# Side-chain replacements in a nanobody directed at glutaredoxin-2

The surface covered by the nanobody lay across helices, strands and connecting loops of mitochondrial glutaredoxin-2 from Neoptera. Its strands presented valine, phenylalanine and isoleucine side chains, next to a helix end with accessible backbone groups. Another helix offered a lysine and a histidine among nonpolar neighbours. All structures and binding effects described here were computed, and none was measured.

Target sequence: MGSLSSRRIPSPTQVMAATQFVKDAIAHDPIVIFSKSDCGYCQMAKECFDKLKATYKSIDLDKREDMDDIQDALEGITGARSVPRVFVNGVFIGGGSDVRKMSQNGKLEELLKK

Starting nanobody (VHH) sequence: QVQLQESGGGLVQAGGSLRLSCAASRSLSSYRQMNWYRQPPGMQRELVATITLFGITNYADSVKGRFTISRDRARNTVYLQMNSLKPEDTGVYYCNAWSINRRTREIEEYWGQGTQVTVSS

Here is the predicted structure of the unmutated complex.
Amino acid sequence: MGSLSSRRIPSPTQVMAATQFVKDAIAHDPIVIFSKSDCGYCQMAKECFDKLKATYKSIDLDKREDMDDIQDALEGITGARSVPRVFVNGVFIGGGSDVRKMSQNGKLEELLKK
Amino acid sequence: QVQLQESGGGLVQAGGSLRLSCAASRSLSSYRQMNWYRQPPGMQRELVATITLFGITNYADSVKGRFTISRDRARNTVYLQMNSLKPEDTGVYYCNAWSINRRTREIEEYWGQGTQVTVSS
């Protein structure tokens, strides 16, 4: 889906349901990664958590029929549709490069000790 | 009971600047994320900028490089500095915040009343 060069017109009902799904997921699990299967930055983020032996929930958007709705919801919550979208204790902490930076400077480990 | 109050809206010529404020009645540390949304005339409400509890910021593509979200924890206030304003930036701007209820594991969301921004050409 080439969302950067074209504008999708989302259904308000579908976006509302997807928004609720995202909110429920990030409230329920301590670490949530919205991901796609063939995503190098997604794997990079997952590896950062794996190094810390932290359990995360991966929500693989490319395996879902509501993928575009969830990406629209993530845009409404985080400012971008891109994956990964990484949440820790309900707080958006960034994409793959952000998580790698936090891992490299020790901030990710510090964040998880809570 | 918790209130968010926006201020700083108004009429400005294209190319001008405005600074919006959102005063919160609680400590900013009680929220997971604070946001600015806007609703252009006849359009749906859209996210403009976010600032998380940890200070991470994100912006809609349409405002990147022109708008800056910031906060003053001592004053319990979040700001939106809007520079190089365009007529397309016209709309009602809303402050929004959310937290997670520890007992129910549900998002608790709070909205301000909105402040009008009008950018004339």
């Amino acid at each position: 889906m080439g969302s950067l060069s074209s504008r999708r017109i989302p259904s308000p009902t579908q976006v509302m349901a997807a928004t609720q799904f995202v909110k429920d997921a990030i409230a329920h699990d301590p670490i949530v990664i919205f991901s796609k299967s063939d995503c190098g930055y997604c794997q990079m983020a997952k590896e950062c958590f794996d190094k810390l032996k932290a359990t995360y929930k991966s929500i693989d958007l490319d395996k879902r029929e509501d993928m575009d709705d969830i990406q629209d919801a993530l845009e409404g919550i985080t400012g971008a549709r891109s994956v990964p979208r990484v949440f820790v204790n309900g707080v958006f902490i960034g994409g793959g490069s952000d998580v790698r930076k936090m891992s490299q400077n020790g901030k990710l480990e510090e964040l998880l000790k809570k | 009971q918790v209130q968010l109050q926006e201020s700083g809206g108004g009429l400005v010529q294209a190319g001008g600047s405005l600074r919006l404020s959102c005063a919160a009645s609680r400590s900013l540390s009680s929220y997971r994320q604070m946001n600015w949304y806007r609703q252009p005339p006849g359009m749906q409400r859209e996210l403009v900028a976010t600032i998380t509890l940890f200070g991470i910021t994100n912006y809609a593509d349409s405002v990147k490089g022109r708008f800056t979200i910031s906060r003053d924890r001592a004053r319990n206030t979040v700001y939106l500095q809007m520079n190089s304003l365009k007529p397309e930036d016209t709309g009602v701007y809303y402050c929004n915040a959310w937290s997670i209820n520890r007992r129910t594991r549900e998002i608790e969301e709070y909205w301000g009343q909105g402040t009008q921004v009008t950018v004339s050409s």

Residues are numbered sequentially along each chain, without an antibody numbering scheme. In the starting model, the nanobody's CDR2 loop covered target V91, F92 and I93, while CDR3 lay along the helix bearing target K23, I26 and A27. Nanobody Q33 and Y37 formed hydrogen bonds to the backbone of target I77 and G76, respectively.

Each variant was built from, and compared with, the running best, initially the starting design. All replacements were in the nanobody.

## R32N + R105I

In CDR1, R32 rested against target V91, and in CDR3, R105 only grazed target A27 and H28. With asparagine and isoleucine in their places, the modelled interaction became much weaker. The variant could not be placed reliably on the target, so its contacts were unknown. Both replacements removed a long, positively charged side chain, and their effects could not be separated.

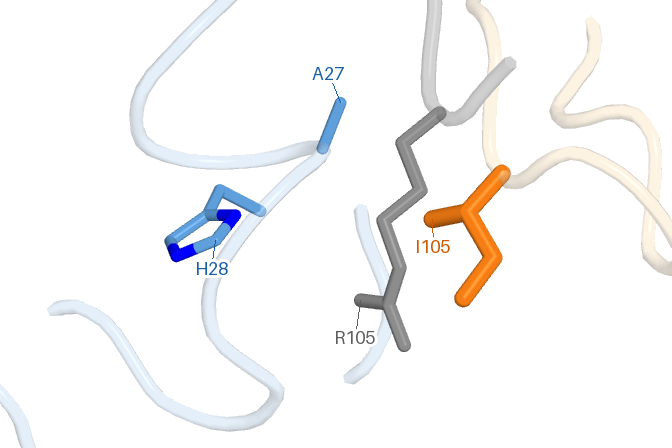
R105I near target A27 and H28, with the variant laid onto the earlier pose; in close-ups the old side chain is gray, the new one orange and target residues blue. The close-ups each come from a single predicted structure, whose polar contacts are dashed; only those that persist from model to model count as bonds in the text.

## R32Y + Y59F

Here R32, the neighbour of target V91, became tyrosine, while Y59 in CDR2, which brushed target G79, lost its hydroxyl group. This variant was expected to be a far weaker binder, and no dependable binding geometry emerged. A rigid ring may have been a poor substitute for a flexible, charged chain at position 32, although Y59F could also have contributed.

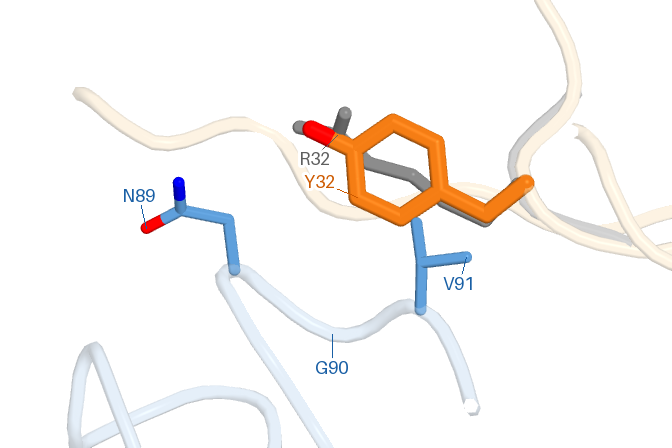
R32Y beside target N89, G90 and V91.

## E109G

E109 in CDR3 formed a salt bridge with target K23. Replacing it with glycine was predicted to destabilize the complex severely, and the position of the nanobody became uncertain. Glycine has no side chain with which to pair with the lysine, and it also makes the backbone more flexible. Either effect could have mattered, but loss of the charge pair was the most direct interpretation.

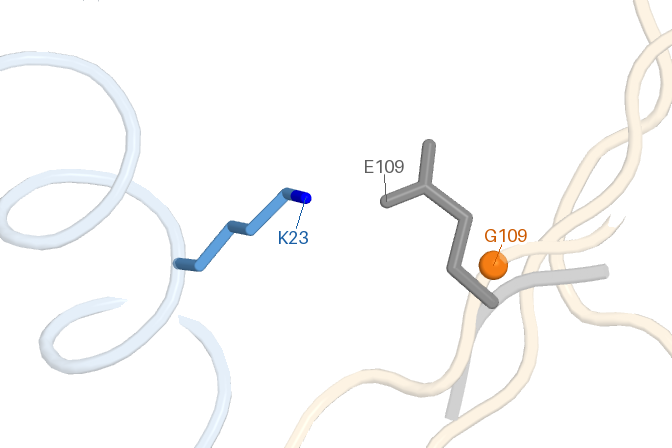
E109G opposite target K23.

## L53Y + I56L

Both replacements fell in CDR2, where L53 touched target V91 and I56 touched target I93. The modelled interaction weakened, leaving no trustworthy pose to inspect. Tyrosine is bulkier than leucine, and leucine branches farther from the backbone than isoleucine. Either change might have spoiled the fit against the strands, which would suggest that shape mattered there as well as hydrophobicity.

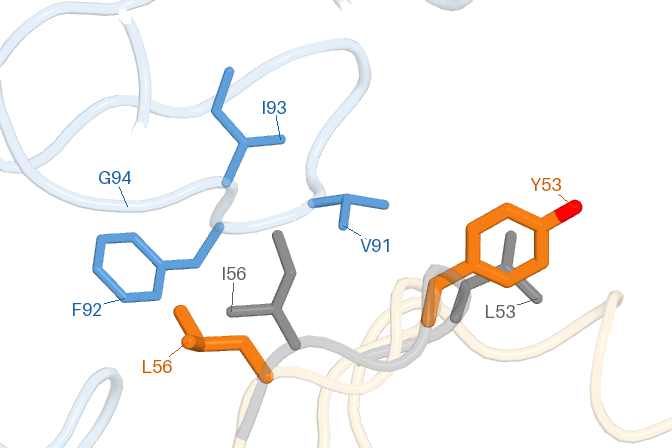
L53Y and I56L with target V91, F92, I93 and G94.

## N35R + F54S

N35 in CDR1 had no persistent contact with the target, whereas the ring of F54 in CDR2 lay against target V91, I93 and L111. A much weaker binder was expected from the pair of replacements, and the modelling did not settle on a reliable arrangement. Serine was probably too small and polar to cover that hydrophobic patch. The large, charged arginine at position 35 may have carried a cost of its own.

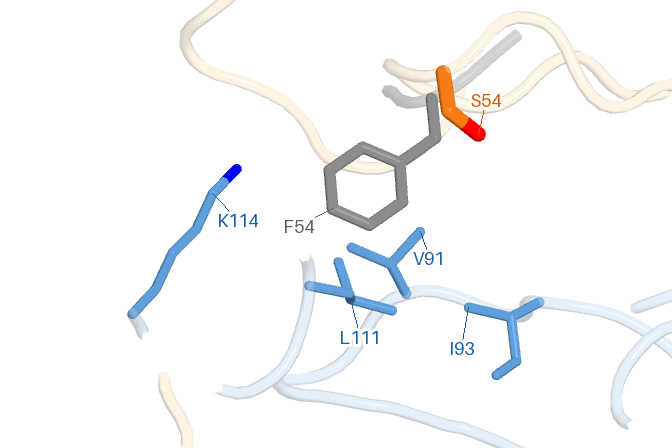
F54S near target V91, I93, L111 and K114, with the variant laid onto the earlier pose.

## F54M

Methionine alone was substituted for F54, the residue covering target V91, I93 and L111. The replacement was predicted to destabilize the complex. M54 kept no steady hold on the target, and nanobody T52 also lost its contact with target F92. Since methionine is itself nonpolar, the patch appeared to favor the broad, rigid face of a ring over a flexible chain.

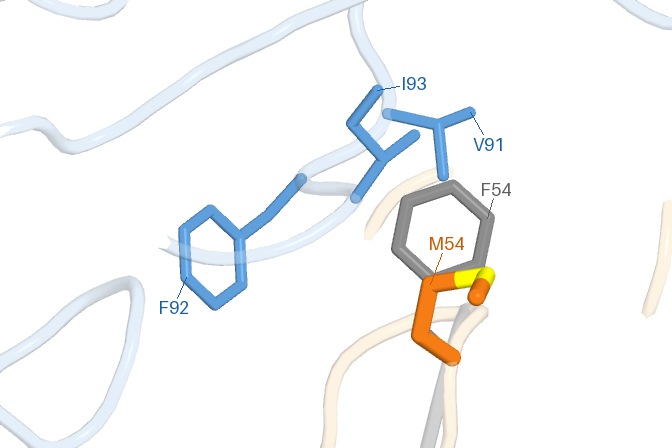
F54M near target V91, F92 and I93, with the old binder laid onto the new pose.

## R105Q

R105, in marginal contact with target A27 and H28, was exchanged for the shorter, uncharged glutamine. The modelled interaction grew weaker, and the binding mode could no longer be assigned with confidence. So light a contact did not readily explain the result. The reach or charge of arginine may have contributed more than the starting structure showed.

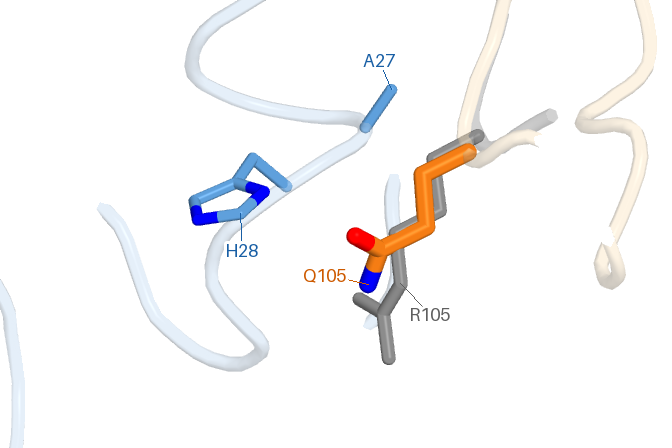
R105Q beside target A27 and H28.

## R32K + F54Y

These conservative replacements affected R32, next to target V91, and F54, on target V91, I93 and L111. Together they were predicted to stabilize the complex, and the variant became the running best, with both carried forward.

K32 remained against V91 and gained a hydrogen bond to the backbone of target N89, while Y54 preserved the contacts of the phenylalanine. Lysine, unlike the asparagine and tyrosine tried earlier, retained a positive charge on a flexible chain, and its amino group is well suited to a backbone carbonyl. The new bond was a plausible source of the gain, but neither replacement was tested alone.

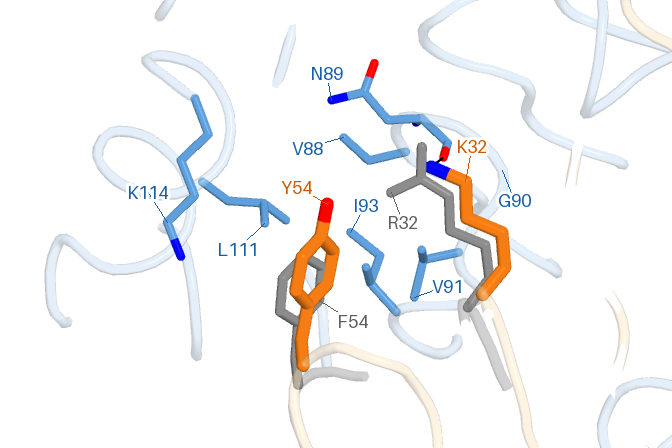
R32K and F54Y with target V88, N89, G90, V91, I93, L111 and K114.

## R105Y

In the new running best, R105 formed a hydrogen bond to the backbone of target A27 and leaned against target H28. With tyrosine at this position, the nanobody was expected to be a far weaker binder. Y105 made no lasting contact, the nanobody shifted on the target, and its T52 came away from target V91. Arginine may have anchored CDR3 near the end of the helix, where exposed carbonyls welcome a positively charged donor. That reading also fitted the result with glutamine.

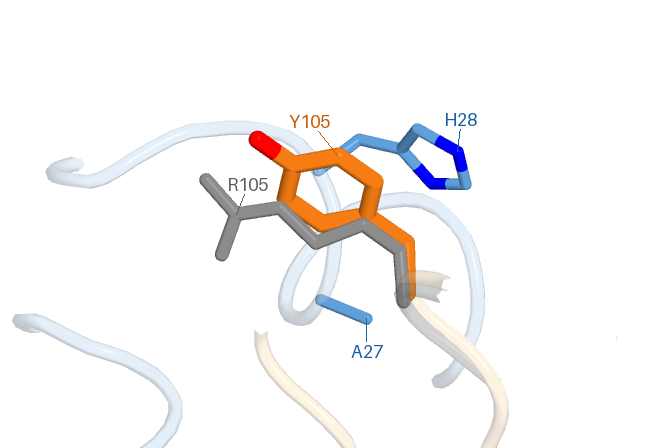
R105Y beside target A27 and H28.

## E106K + I107F

Within CDR3, E106 had no regular partner on the target, and I107 lay against target K23. Changing them to lysine and phenylalanine left the modelled interaction about as strong as before, and neither replacement was retained from this variant. K106 just reached target A27, and F107 stayed on K23. Nanobody W98 meanwhile traded its contact with target I26 for one with target I77. The contacts seemed to have been rearranged without net benefit, though opposing effects of the two replacements could not be excluded.

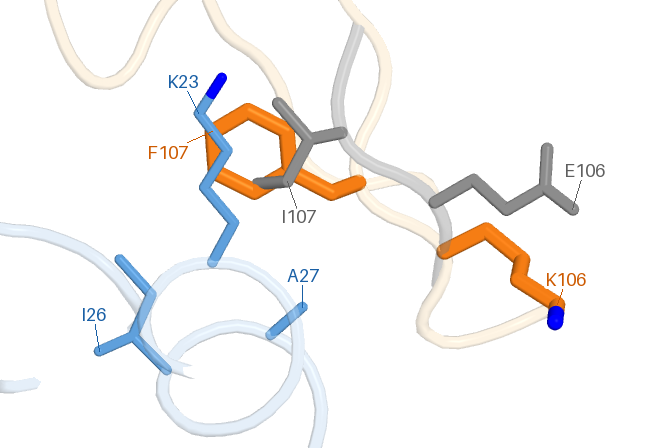
E106K and I107F along target K23, I26 and A27.

## Q33V

Q33 in CDR1 was hydrogen-bonded to the backbone of target I77. Valine in its place was predicted to destabilize the complex. V33 had no sustained contact with the target, as might be expected of a short side chain unable to form hydrogen bonds. Although the partner was an isoleucine, the nanobody engaged its polar backbone, which probably explained why a nonpolar replacement did not suit it.

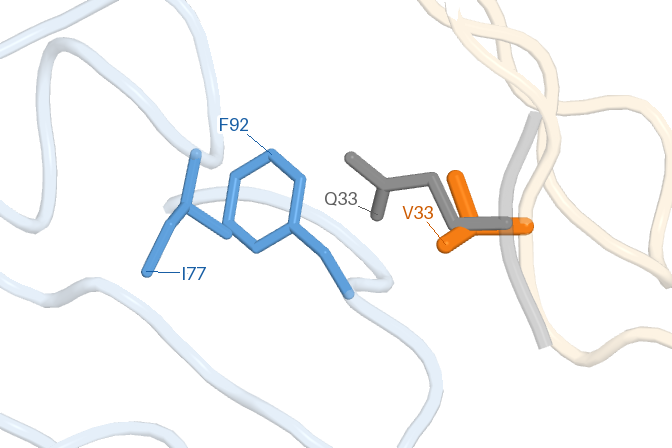
Q33V near target I77 and F92.

## R105T + I107M

This variant replaced R105, which engaged the backbone of target A27 and touched H28, together with I107, which adjoined target K23. The modelled interaction became far weaker, and no credible pose was obtained. Threonine lacks the length and charge of arginine, so the result agreed with the other replacements at position 105. The contribution of methionine remained unresolved.

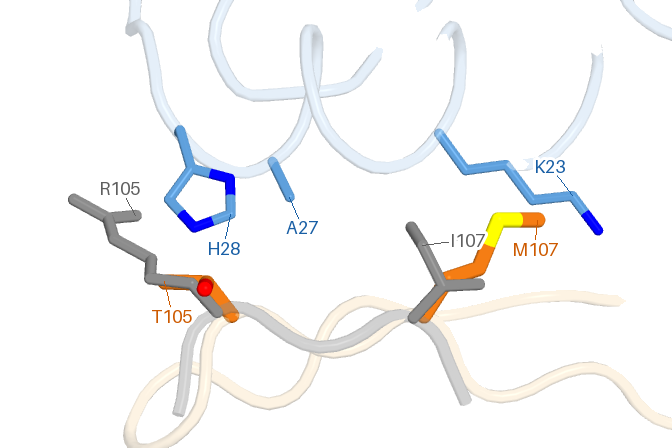
R105T and I107M with target K23, A27 and H28.

## Q33W + I56F

Aromatic residues were introduced at Q33, the hydrogen-bond partner of target I77, and at I56, which lay on target I93. The combination was predicted to destabilize the complex greatly, and the placement of the nanobody was unreliable. Tryptophan was unlikely to reproduce the geometry of the glutamine bond, and either ring might have crowded the interface.

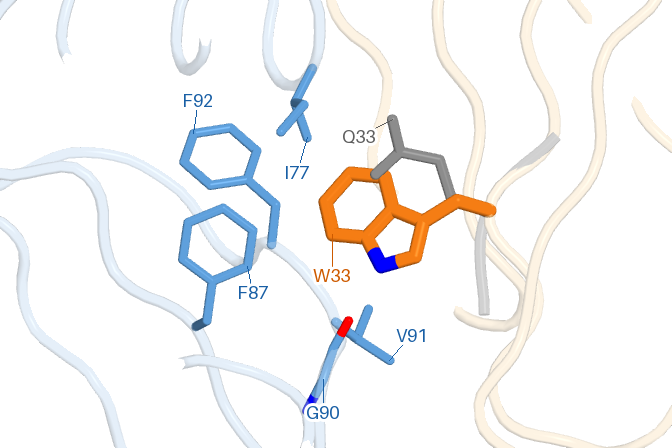
Q33W near target I77, F87, G90, V91 and F92, with the variant laid onto the earlier pose.

## T52K

T52 in CDR2 sat against target V91 and F92. The lysine variant was expected to be a much weaker binder, and its orientation on the target was left undetermined. A long, charged side chain was probably hard to accommodate where a compact one had met nonpolar residues, since burying a charge without a partner is costly.

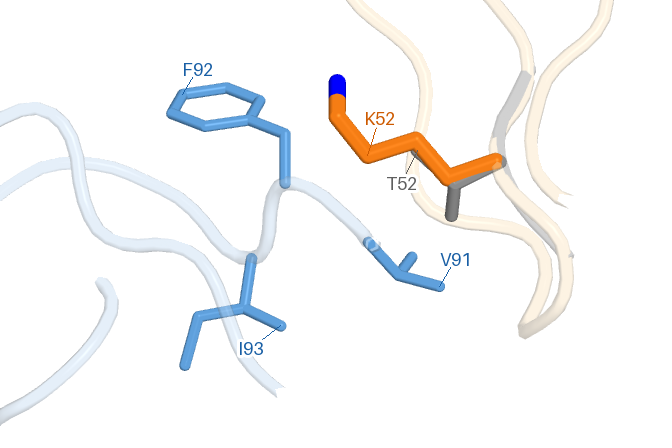
T52K near target V91, F92 and I93, with the variant laid onto the earlier pose.

## W98Y + I107F

In CDR3 of the running best, W98 touched target I26 and G90, and I107 touched target K23. With tyrosine and phenylalanine there, the modelled interaction became stronger. Both replacements were carried forward in a new running best.

Y98 stayed against I26 and formed a hydrogen bond to the backbone of G90, while F107 now contacted I26 as well as K23. The smaller ring at position 98 may have supplied a well-placed hydroxyl while leaving room for the phenylalanine. I107F had brought no net gain alongside E106K, which pointed to W98Y or to the pairing, but W98Y was never examined separately.

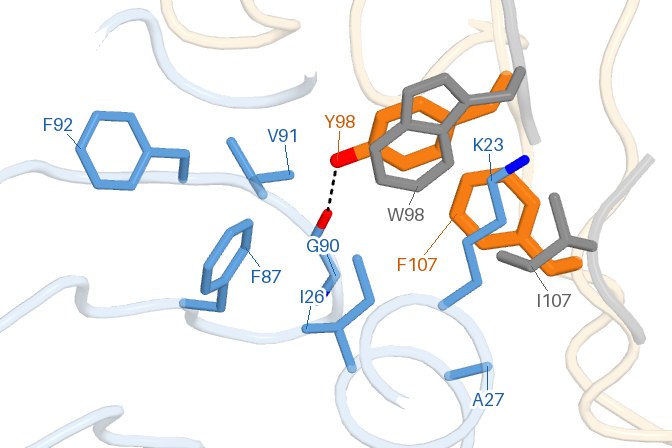
W98Y and I107F with target K23, I26, A27, F87, G90, V91 and F92.

## T50F

T50 in CDR2 made only glancing contact with target I77. Phenylalanine here was predicted to stabilize the complex, and the variant took over as the running best.

F50 lay against target T78 and F92, and nanobody K32 gained a contact with target G90. Elsewhere, nanobody L47 lost its contacts with target G76 and T78, and nanobody N58 no longer touched target F92. The ring probably filled space between helix and strand that threonine had left open, which apparently outweighed those losses.

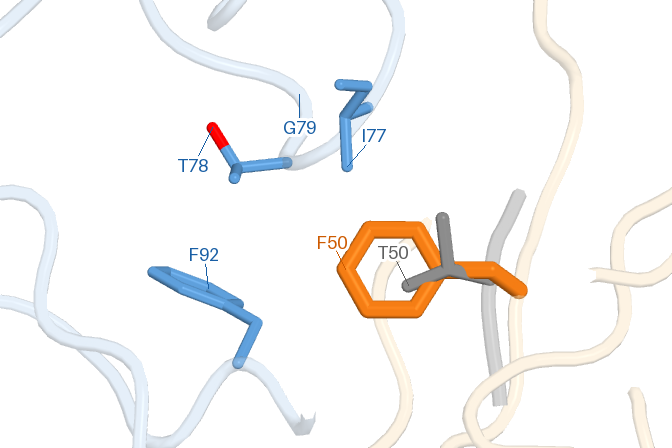
T50F with target I77, T78, G79 and F92.

## Y54S

Y54, which covered target V91, I93 and L111, was reduced to serine. A far weaker binder was expected as a result, and the running best was unchanged. S54 had no stable contact with the target. Serine kept a hydroxyl but lacked the ring, supporting the inference from F54M that aromatic packing was what this position provided.

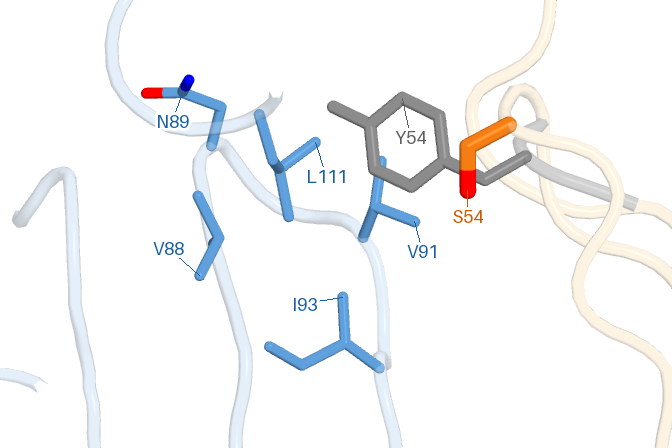
Y54S near target V88, N89, V91, I93 and L111.

## The resulting design

The best design overall carried R32K + T50F + F54Y + W98Y + I107F. It was expected to be a much stronger binder than the starting nanobody, and its interface was modelled with confidence.

Final sequence: QVQLQESGGGLVQAGGSLRLSCAASRSLSSYKQMNWYRQPPGMQRELVAFITLYGITNYADSVKGRFTISRDRARNTVYLQMNSLKPEDTGVYYCNAYSINRRTREFEEYWGQGTQVTVSS

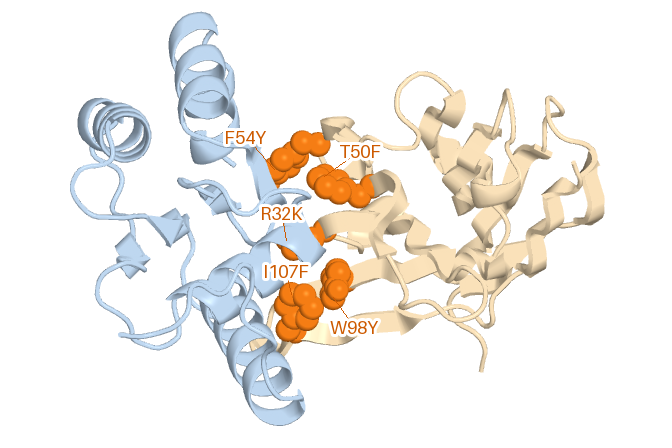
The whole final complex, with the target pale blue, the nanobody pale orange and side chains that differ from the start as orange spheres.

## What the predictions favored on this surface

On the hydrophobic face of the target, the predictions favored an aromatic residue at nanobody position 54, over target V91, I93 and L111, and phenylalanine at position 50, against target T78 and F92. Between and beside those rings, they supported keeping the nanobody's compact T52 and aliphatic L53 and I56.

Target backbone groups called for polar side chains of suitable reach: nanobody K32 for N89 and Q33 for I77, with the unvaried Y37 serving G76. Along the helix bearing target K23 to H28, the predictions favored an acidic residue at nanobody position 109 and arginine at 105. Y98 and F107 were favored as a pair, although the contacts of Y98 were not among those found in the final model.

The changes to avoid, judged from single replacements, were removing the ring at 54, placing lysine at 52, and giving up the glutamine at 33, the arginine at 105 or the glutamate at 109. Larger rings at 32, 33, 53 and 56 were also disfavored, though only in combination with other replacements.